# Substitutions in a nanobody designed against a halobacterial Mrr domain protein

The starting design was a 114-residue nanobody (VHH) directed at a type IV restriction endonuclease Mrr domain-containing protein from Halobacteria, of which the target sequence may represent a single domain.

Target sequence: MATAARGRWPRHDSVFRLRPKPPHMRHPADRIAALPDAEFAAFVERLGDVWPEYGATASPVTPDGTVELSLARERPGEEPDRALVRVSRSETTVEAVDDFAVLAAERGLEFAVLATVDEVSSDAAARARAAPVELYDGVGLVALARDADVELPDADVDADSEPES

Starting nanobody: QVQLQESGGGLVQAGGSLRLSCAASGSISSFKGAGWYRQAPGKQREFVAISLPYLTSYAGSVKGRFTISRDNAKNTVYLQMNSLEPEDTAVYYCNVMGPLSSYWGQGTQVTVSA

Predicted complex (target, then binder):
Amino acid sequence: MATAARGRWPRHDSVFRLRPKPPHMRHPADRIAALPDAEFAAFVERLGDVWPEYGATASPVTPDGTVELSLARERPGEEPDRALVRVSRSETTVEAVDDFAVLAAERGLEFAVLATVDEVSSDAAARARAAPVELYDGVGLVALARDADVELPDADVDADSEPES
Amino acid sequence: QVQLQESGGGLVQAGGSLRLSCAASGSISSFKGAGWYRQAPGKQREFVAISLPYLTSYAGSVKGRFTISRDNAKNTVYLQMNSLEPEDTAVYYCNVMGPLSSYWGQGTQVTVSA
Repeated sequence: MATAARGRWPRHDSVFRLRPKPPHMRHPADRIAALPDAEFAAFVERLGDVWPEYGATASPVTPDGTVELSLARERPGEEPDRALVRVSRSETTVEAVDDFAVLAAERGLEFAVLATVDEVSSDAAARARAAPVELYDGVGLVALARDADVELPDADVDADSEPES
Repeated sequence: QVQLQESGGGLVQAGGSLRLSCAASGSISSFKGAGWYRQAPGKQREFVAISLPYLTSYAGSVKGRFTISRDNAKNTVYLQMNSLEPEDTAVYYCNVMGPLSSYWGQGTQVTVSA
């Protein structure tokens, strides 16, 4: 009848995936990546506050986990200034940077931002530095959100580390 | 810090050719790339061509007729325009992308007569 109230930590101490993750692997970007689609799109829409002169409209989340934020700033007697922010929950490739750079030029965008909740390879980062694209990894994305006072997912919970569901 | 001087515009008959030049003062070894844009009277500025270190792209309306190129020895970017049409009439602007900001030229007029 005495209950083993001990933790449900399994006997997986030799299994690497069950060890506590290093603190840096629990970065707020991981919590953004875990958001349900509707909340992820709402988060991206809030990032529009980084550019307060622009009106911002977020797309629905695409099947590949991307939201596009369309920015427009009115100019008297002229077509609006336009910009595009694309936020992905997947790895950013060199090809994605190149395609986005061409798109930005073709649309005459004032600026183009490509961000991911993930890490960015040195190749993709180098390509973005040589192109008219700002590229942000997960650390940079969190910094953008903080600069705009955009609420981040709950910092108290490590949902990725839950042993059972 | 980068100053741009465009040249090579003028009046040309349809079917003719022109070569635009965009000479940059100072070192261009550090800039990301260069582009050409154009604006006809009463119309919006539109994209013509862009040259980045790893790729080149053109507007559909000029693809196959226009070629962007660079001469590093002269710090100059070119736009070769062949098979010109009256609809190509516009002020053409050079854009050079530096490390911290981009730079625009004053523009050069291209007029294509029927």

Residues are numbered sequentially along each chain, with no antibody numbering scheme. All structures and outcomes described here were computed, and none rests on a binding measurement.

The nanobody lay across two target helices and an adjoining loop. Against the first helix, its framework residue Phe47 met Ala105 and Glu106, while in CDR2 Ile50 met Ala105, Leu55 met Asp98 and Val102, and Ser57 met Val102. At the second helix, Tyr54 of CDR2 rested on the target's Arg127 and Ala130. Lys32 of CDR1 ran along target residues Arg129, Ala130 and Ala131, hydrogen bonding to the backbone of the last. The nanobody's Leu52 and Met97 both contacted Pro132 in the target loop, and its framework Gln44 reached the target's Glu79.

## 1. S57D

The CDR2 substitution S57D was computed to be unfavorable relative to the starting design. Ser57 had rested against the target's Val102, whereas the mutant could not be placed with confidence. A carboxylate may be poorly suited to a spot beside a nonpolar valine, on a helix that already carries the acidic Asp98 and Glu106.

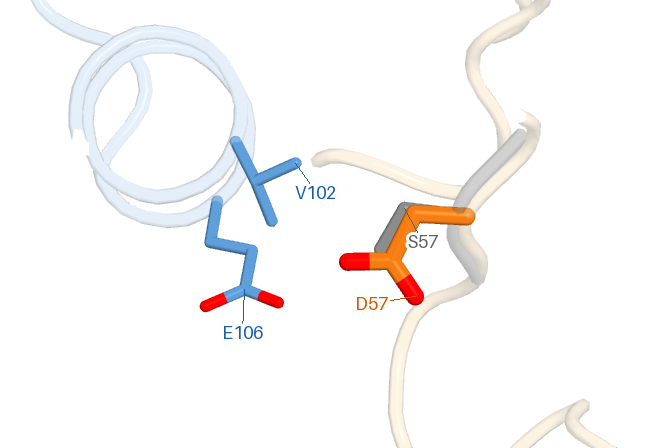
S57D laid onto the earlier pose near target Val102 and Glu106, with the old side chain in gray, the new one in orange and target residues in blue. These views use one predicted model apiece and draw its polar contacts as dashes; only those that persist from model to model count as bonds in the text.

## 2. L52H and Y54G

Together, L52H and Y54G in CDR2 were computed to be strongly unfavorable. Leu52 had contacted the target's Pro132 and Tyr54 had covered its Arg127 and Ala130, but no reliable pose emerged for the mutant. Histidine is more polar than leucine and glycine has no side chain, so the pair probably removed much of the nonpolar contact. Their separate effects were not resolved.

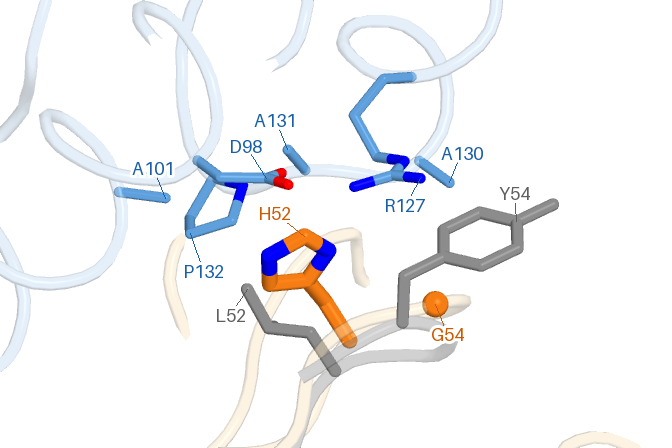
L52H and Y54G with target residues including Arg127, Ala130 and Pro132.

## 3. L100R

For L100R in CDR3, the computed effect was favorable. Leu100 had made no persistent contact with the target, while Arg100 lay against Glu134 on a target strand and formed a salt bridge with it. The pose shifted, and the nanobody's Lys32 gained contact with the target's Pro132. The likely benefit was a long, positive side chain pairing with a carboxylate that leucine could not use. This mutant became the best design so far.

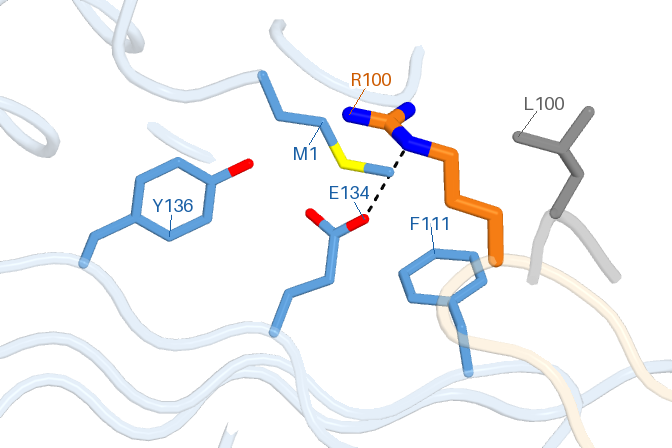
L100R near target Phe111, Glu134 and Tyr136, with the old binder laid onto the new pose.

## 4. K32A and G98V

Combining K32A in CDR1 with G98V in CDR3 was computed to be unfavorable against the L100R design. Lys32 had spanned the target's Ala130, Ala131 and Pro132, and Ala32 reached only Ala131. Gly98 had grazed Pro132, whereas Val98 had no lasting target contact. The loss of lysine's long chain is a plausible cause, although the two substitutions were not separated.

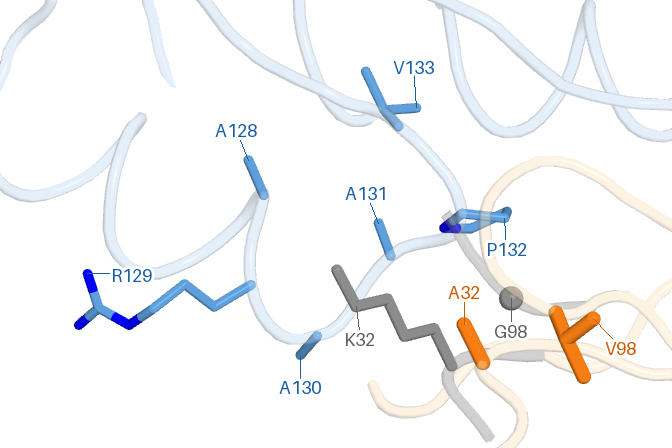
K32A and G98V beside the target segment from Ala128 to Val133.

## 5. G98F and P99R

The CDR3 pair G98F and P99R was also computed to be unfavorable. Phe98 only brushed the target's Pro132, as glycine had. Pro99 had lightly touched the target's Phe111 and Glu134, and Arg99 kept just the marginal contact with Glu134, forming no salt bridge. The larger side chains thus added nothing evident, but such small contact changes did not explain the decline.

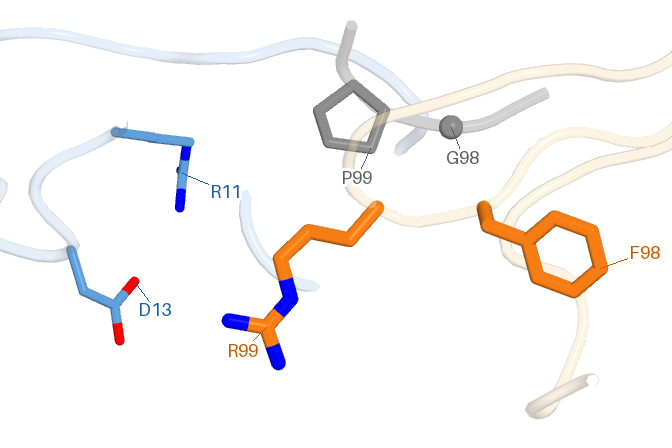
G98F and P99R with target Arg11 and Asp13, the old binder laid onto the new pose.

## 6. R100I

R100I was computed to be unfavorable. The salt bridge from Arg100 to the target's Glu134 disappeared, Ile100 found no stable partner, and the pose shifted. Isoleucine behaved like the original leucine, which supported the inference that this position benefits from charge and reach.

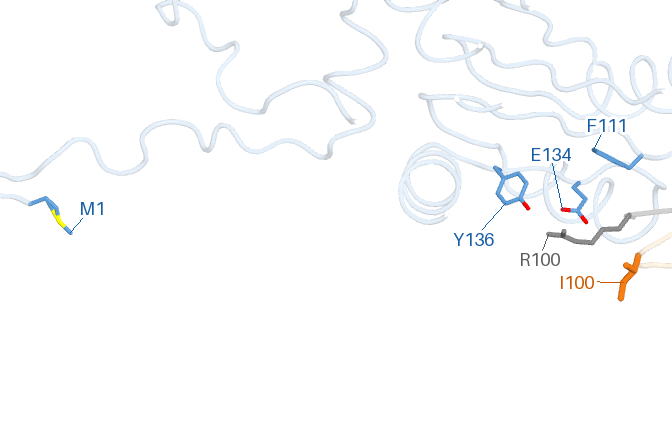
R100I with target Phe111, Glu134 and Tyr136.

## 7. K32W

Introducing K32W into CDR1 had a strongly unfavorable computed effect. Where Lys32 had followed the target from Ala130 to Pro132, the tryptophan mutant had no dependable pose. A broad, rigid ring may not fit where a slender, flexible chain had lain, and it also lacks lysine's charge.

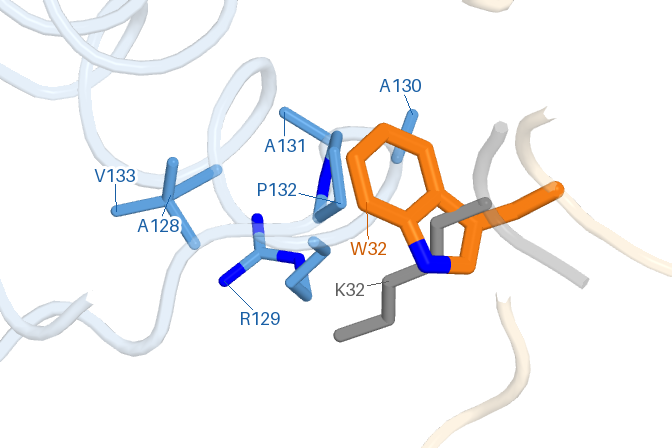
K32W laid onto the earlier pose, beside target residues Ala128 to Val133.

## 8. P99N

P99N in CDR3 was computed to be neutral, and the L100R design remained the best so far. Proline's faint contacts with the target's Phe111 and Glu134 gave way to a faint contact between Asn99 and Glu134. In this pose, the position apparently contributed little and tolerated a small polar residue.

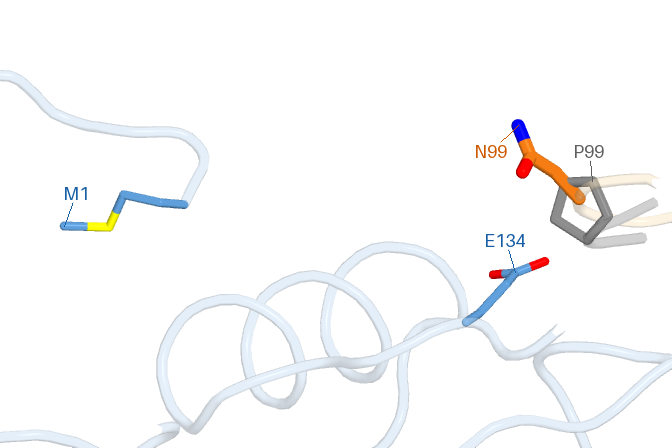
P99N with target Met1 and Glu134.

## 9. Y54H and G98V

With Y54H and G98V together, the computed outcome was essentially unchanged, so neither was kept. His54 lost tyrosine's contact with the target's Ala130 but stayed against Arg127 and hydrogen bonded to it. Val98 again lacked the light touch of glycine on the target's Pro132. Elsewhere, the nanobody's Gln44 gained contact and a hydrogen bond with the target's Glu79. Gains and losses may have balanced. The tolerance of G98V here also suggested, without proving it, that K32A had been the more costly substitution in mutant 4.

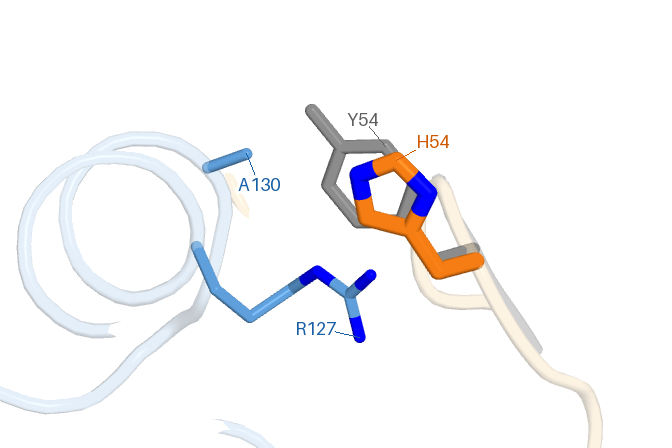
Y54H with target Arg127 and Ala130.

## 10. M97F

The CDR3 substitution M97F was computed to be unfavorable. Methionine and phenylalanine both lay against the target's Pro132, so the contacts did not account for the difference. The flexible methionine may simply have fitted the space better than a rigid ring.

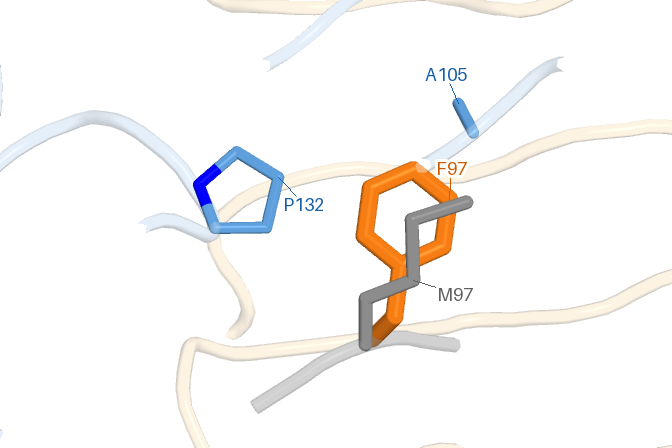
M97F with target Ala105 and Pro132.

## 11. L52F and S102A

L52F in CDR2, paired with S102A in CDR3, was computed to be favorable. Leu52 had reached only the target's Pro132, whereas Phe52 also contacted Ala101 and Val102, linking the loop and the first helix through nonpolar surfaces. The nanobody's Ser102 had skimmed the target's Leu109 and Glu110; Ala102 settled against Glu110 and hydrogen bonded to it through its own backbone. A contact between the nanobody's Pro53 and the target's Ala130 was lost. Either substitution could have produced the gain, and both joined L100R in the best design so far.

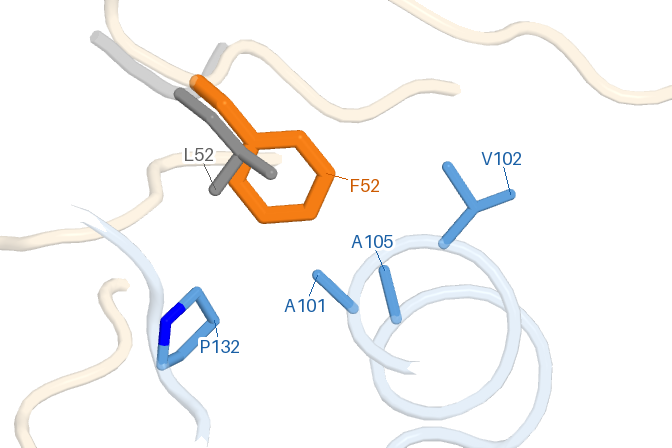
L52F with target Ala101, Val102, Ala105 and Pro132.

## 12. G98N and A102Q

A favorable effect was computed for G98N and A102Q, both in CDR3. Asn98, like glycine, made only glancing contact with the target's Pro132. Gln102 exchanged alanine's interactions with the target's Glu110 for a hydrogen bond to the backbone of Leu109. The pose shifted, bringing the nanobody's Pro99 against the target's Pro132 and Val133, while framework Tyr37 lost its packing against the target's Gly108. A better-seated CDR3 may explain the improvement, though neither substitution could be credited alone. Both were carried forward, with L52F and L100R, as the best design so far.

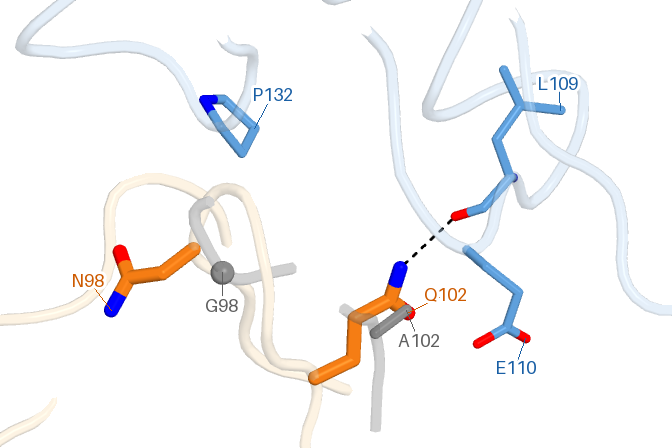
G98N and A102Q with target Leu109, Glu110 and Pro132.

## 13. I50S

I50S in CDR2 was computed to be strongly unfavorable. Ile50 had covered the target's Ala105, and the serine mutant could not be positioned reliably. Because alanine protrudes so little from a helix, the nanobody probably has to supply the nonpolar bulk at this spot, which a small, polar serine cannot do.

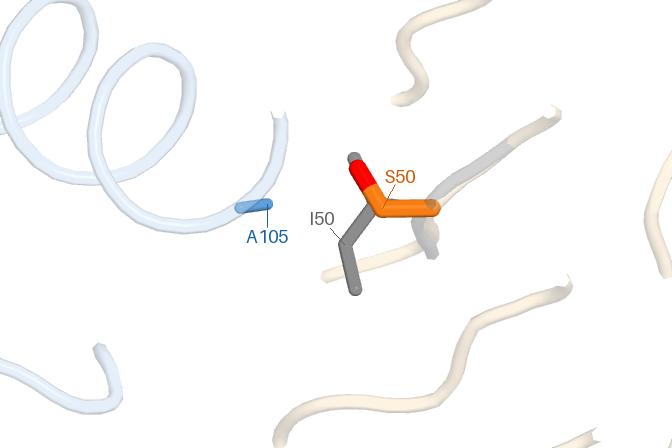
I50S laid onto the earlier pose, with target Ala105.

## 14. Y54D and L55I

The adjacent CDR2 substitutions Y54D and L55I had a strongly unfavorable computed effect. Tyr54 had by now contacted the target's Asp98, Arg127, Ala130 and Ala131, but Asp54 held none of these, even the oppositely charged arginine. Ile55 retained leucine's contact with Asp98. The nanobody's Phe52 lost the target's Val102, and new interactions of Pro53 with target Ala130 and of Ser57 with target Glu106, the latter a hydrogen bond, did not compensate. Loss of the aromatic ring was the likelier cause, consistent with the earlier histidine and glycine mutants, although Y54D was not tested alone.

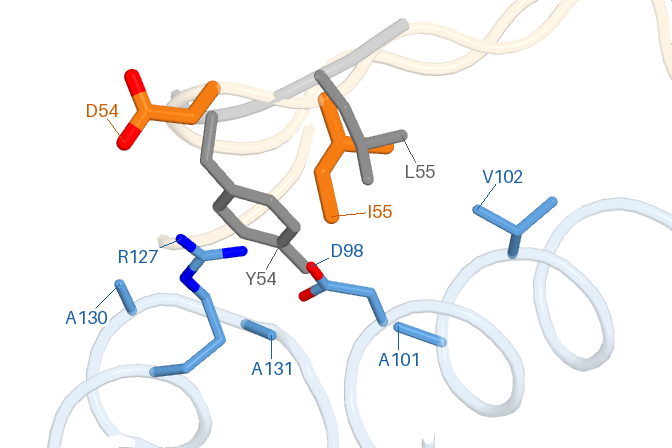
Y54D and L55I with target residues including Asp98, Val102, Arg127 and Ala130.

## 15. N98T and R100L

In CDR3, N98T with R100L was computed to be unfavorable. Thr98 lost asparagine's slight contact with the target's Pro132, and Leu100 gave up the salt bridge to its Glu134. As the pose shifted, the nanobody's Pro99 left the target's Pro132 and Val133, and Lys32 left Arg129 while gaining a hydrogen bond to the backbone of Ala131. The result agreed with the earlier evidence for arginine at position 100, though N98T may have contributed.

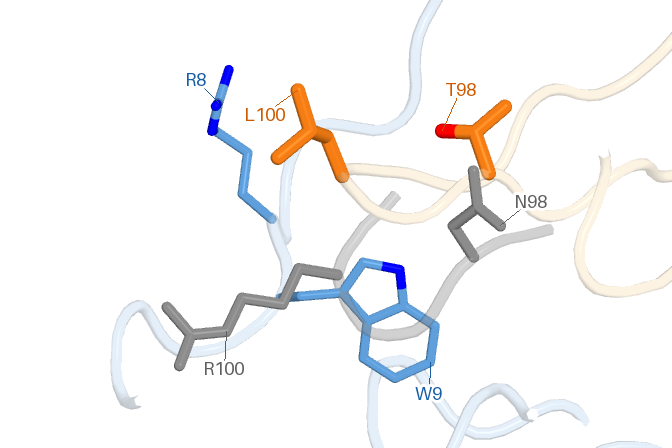
N98T and R100L with target Arg8 and Trp9, the old binder laid onto the new pose.

## 16. K32D and P53Y

K32D in CDR1 and P53Y in CDR2 were jointly computed to be strongly unfavorable. Lys32 had run along the target from Arg129 to Pro132 and hydrogen bonded to the backbone of Arg129, whereas Asp32 touched only Ala130. Tyr53 contacted the target's Arg127 and Ala130, where proline had merely grazed Ala130, but the nanobody adopted a different pose. Aspartate is short and cannot donate a hydrogen bond to a backbone carbonyl, which may explain part of the loss. Replacing proline could also have reshaped CDR2.

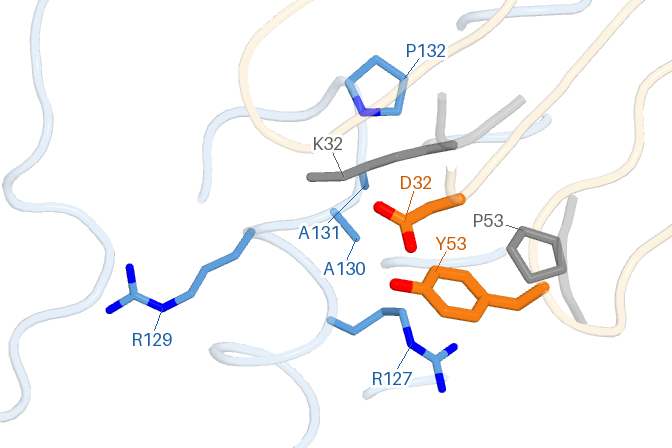
K32D and P53Y with target Arg127 and residues Arg129 to Pro132.

## 17. L55R and S57I

The computed effect of L55R with S57I, both in CDR2, was strongly unfavorable. Leu55 had rested on the target's Asp98, but Arg55 only skimmed Asp98 and Val102 and formed no salt bridge. Ile57 contacted Val102, as serine had. The nanobody's Phe52 lost the target's Val102 and Tyr54 lost Asp98, while Pro53 gained Ala130. The two larger side chains may have disturbed the fit of CDR2 against the first helix.

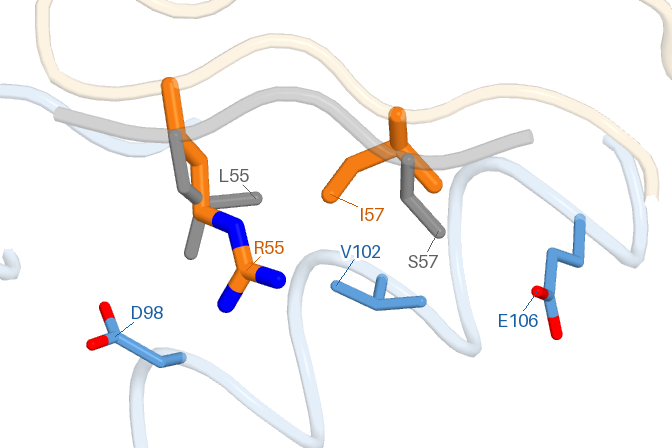
L55R and S57I with target Asp98, Val102 and Glu106.

## Final design and what the target favors

The best design overall was mutant 12, which differed from the start by L52F, G98N, L100R and S102Q. It was computed to be far more favorable than the starting design, and its interface was predicted with confidence.

Final nanobody: QVQLQESGGGLVQAGGSLRLSCAASGSISSFKGAGWYRQAPGKQREFVAISFPYLTSYAGSVKGRFTISRDNAKNTVYLQMNSLEPEDTAVYYCNVMNPRSQYWGQGTQVTVSA

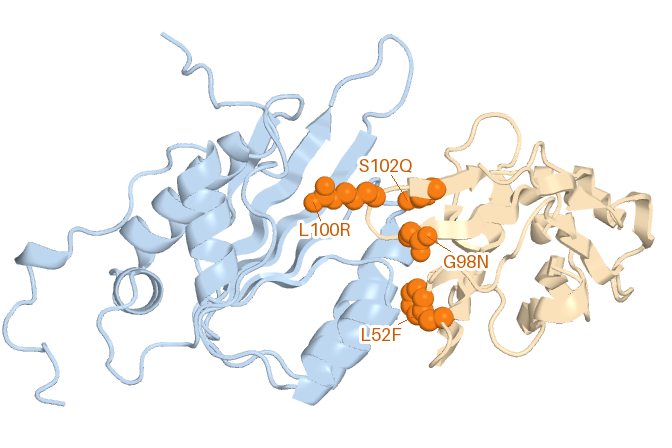
The final complex, with the target in pale blue, the nanobody in pale orange and side chains that differ from the start as orange spheres.

The predictions favored a nonpolar center over the target's Ala101, Val102, Ala105 and Pro132. This came from the nanobody's Phe47, Ile50, Phe52, Met97 and Pro99, with Leu55 and a small Ser57 alongside on the first helix. Position 54 appeared to need an aromatic ring against the target's Arg127, with tyrosine retained and histidine tolerated in a double mutant.

Around this center, the predictions favored long polar side chains on the nanobody: Lys32 along target residues Arg129 to Pro132, Arg100 paired with the target's Glu134, and Gln102 bonded to the backbone of its Leu109. Framework Tyr37 added a hydrogen bond to the backbone of the target's Ala105. The best support was for Lys32, Ile50, Ser57, Met97 and Arg100, each tested by a single substitution, whereas Phe52, Asn98 and Gln102 arrived in pairs of substitutions.

Changes to avoid, according to the predictions, were a small polar residue at nanobody position 50, an aliphatic one at 100, aspartate at 57, and a bulky ring at 32 or 97. Double mutants also argued against shortening Lys32, removing the ring at 54, or enlarging 55 and 57 together. An opposite charge nearby was not enough by itself, since the arginine at 100 formed a salt bridge while those at 55 and 99 did not.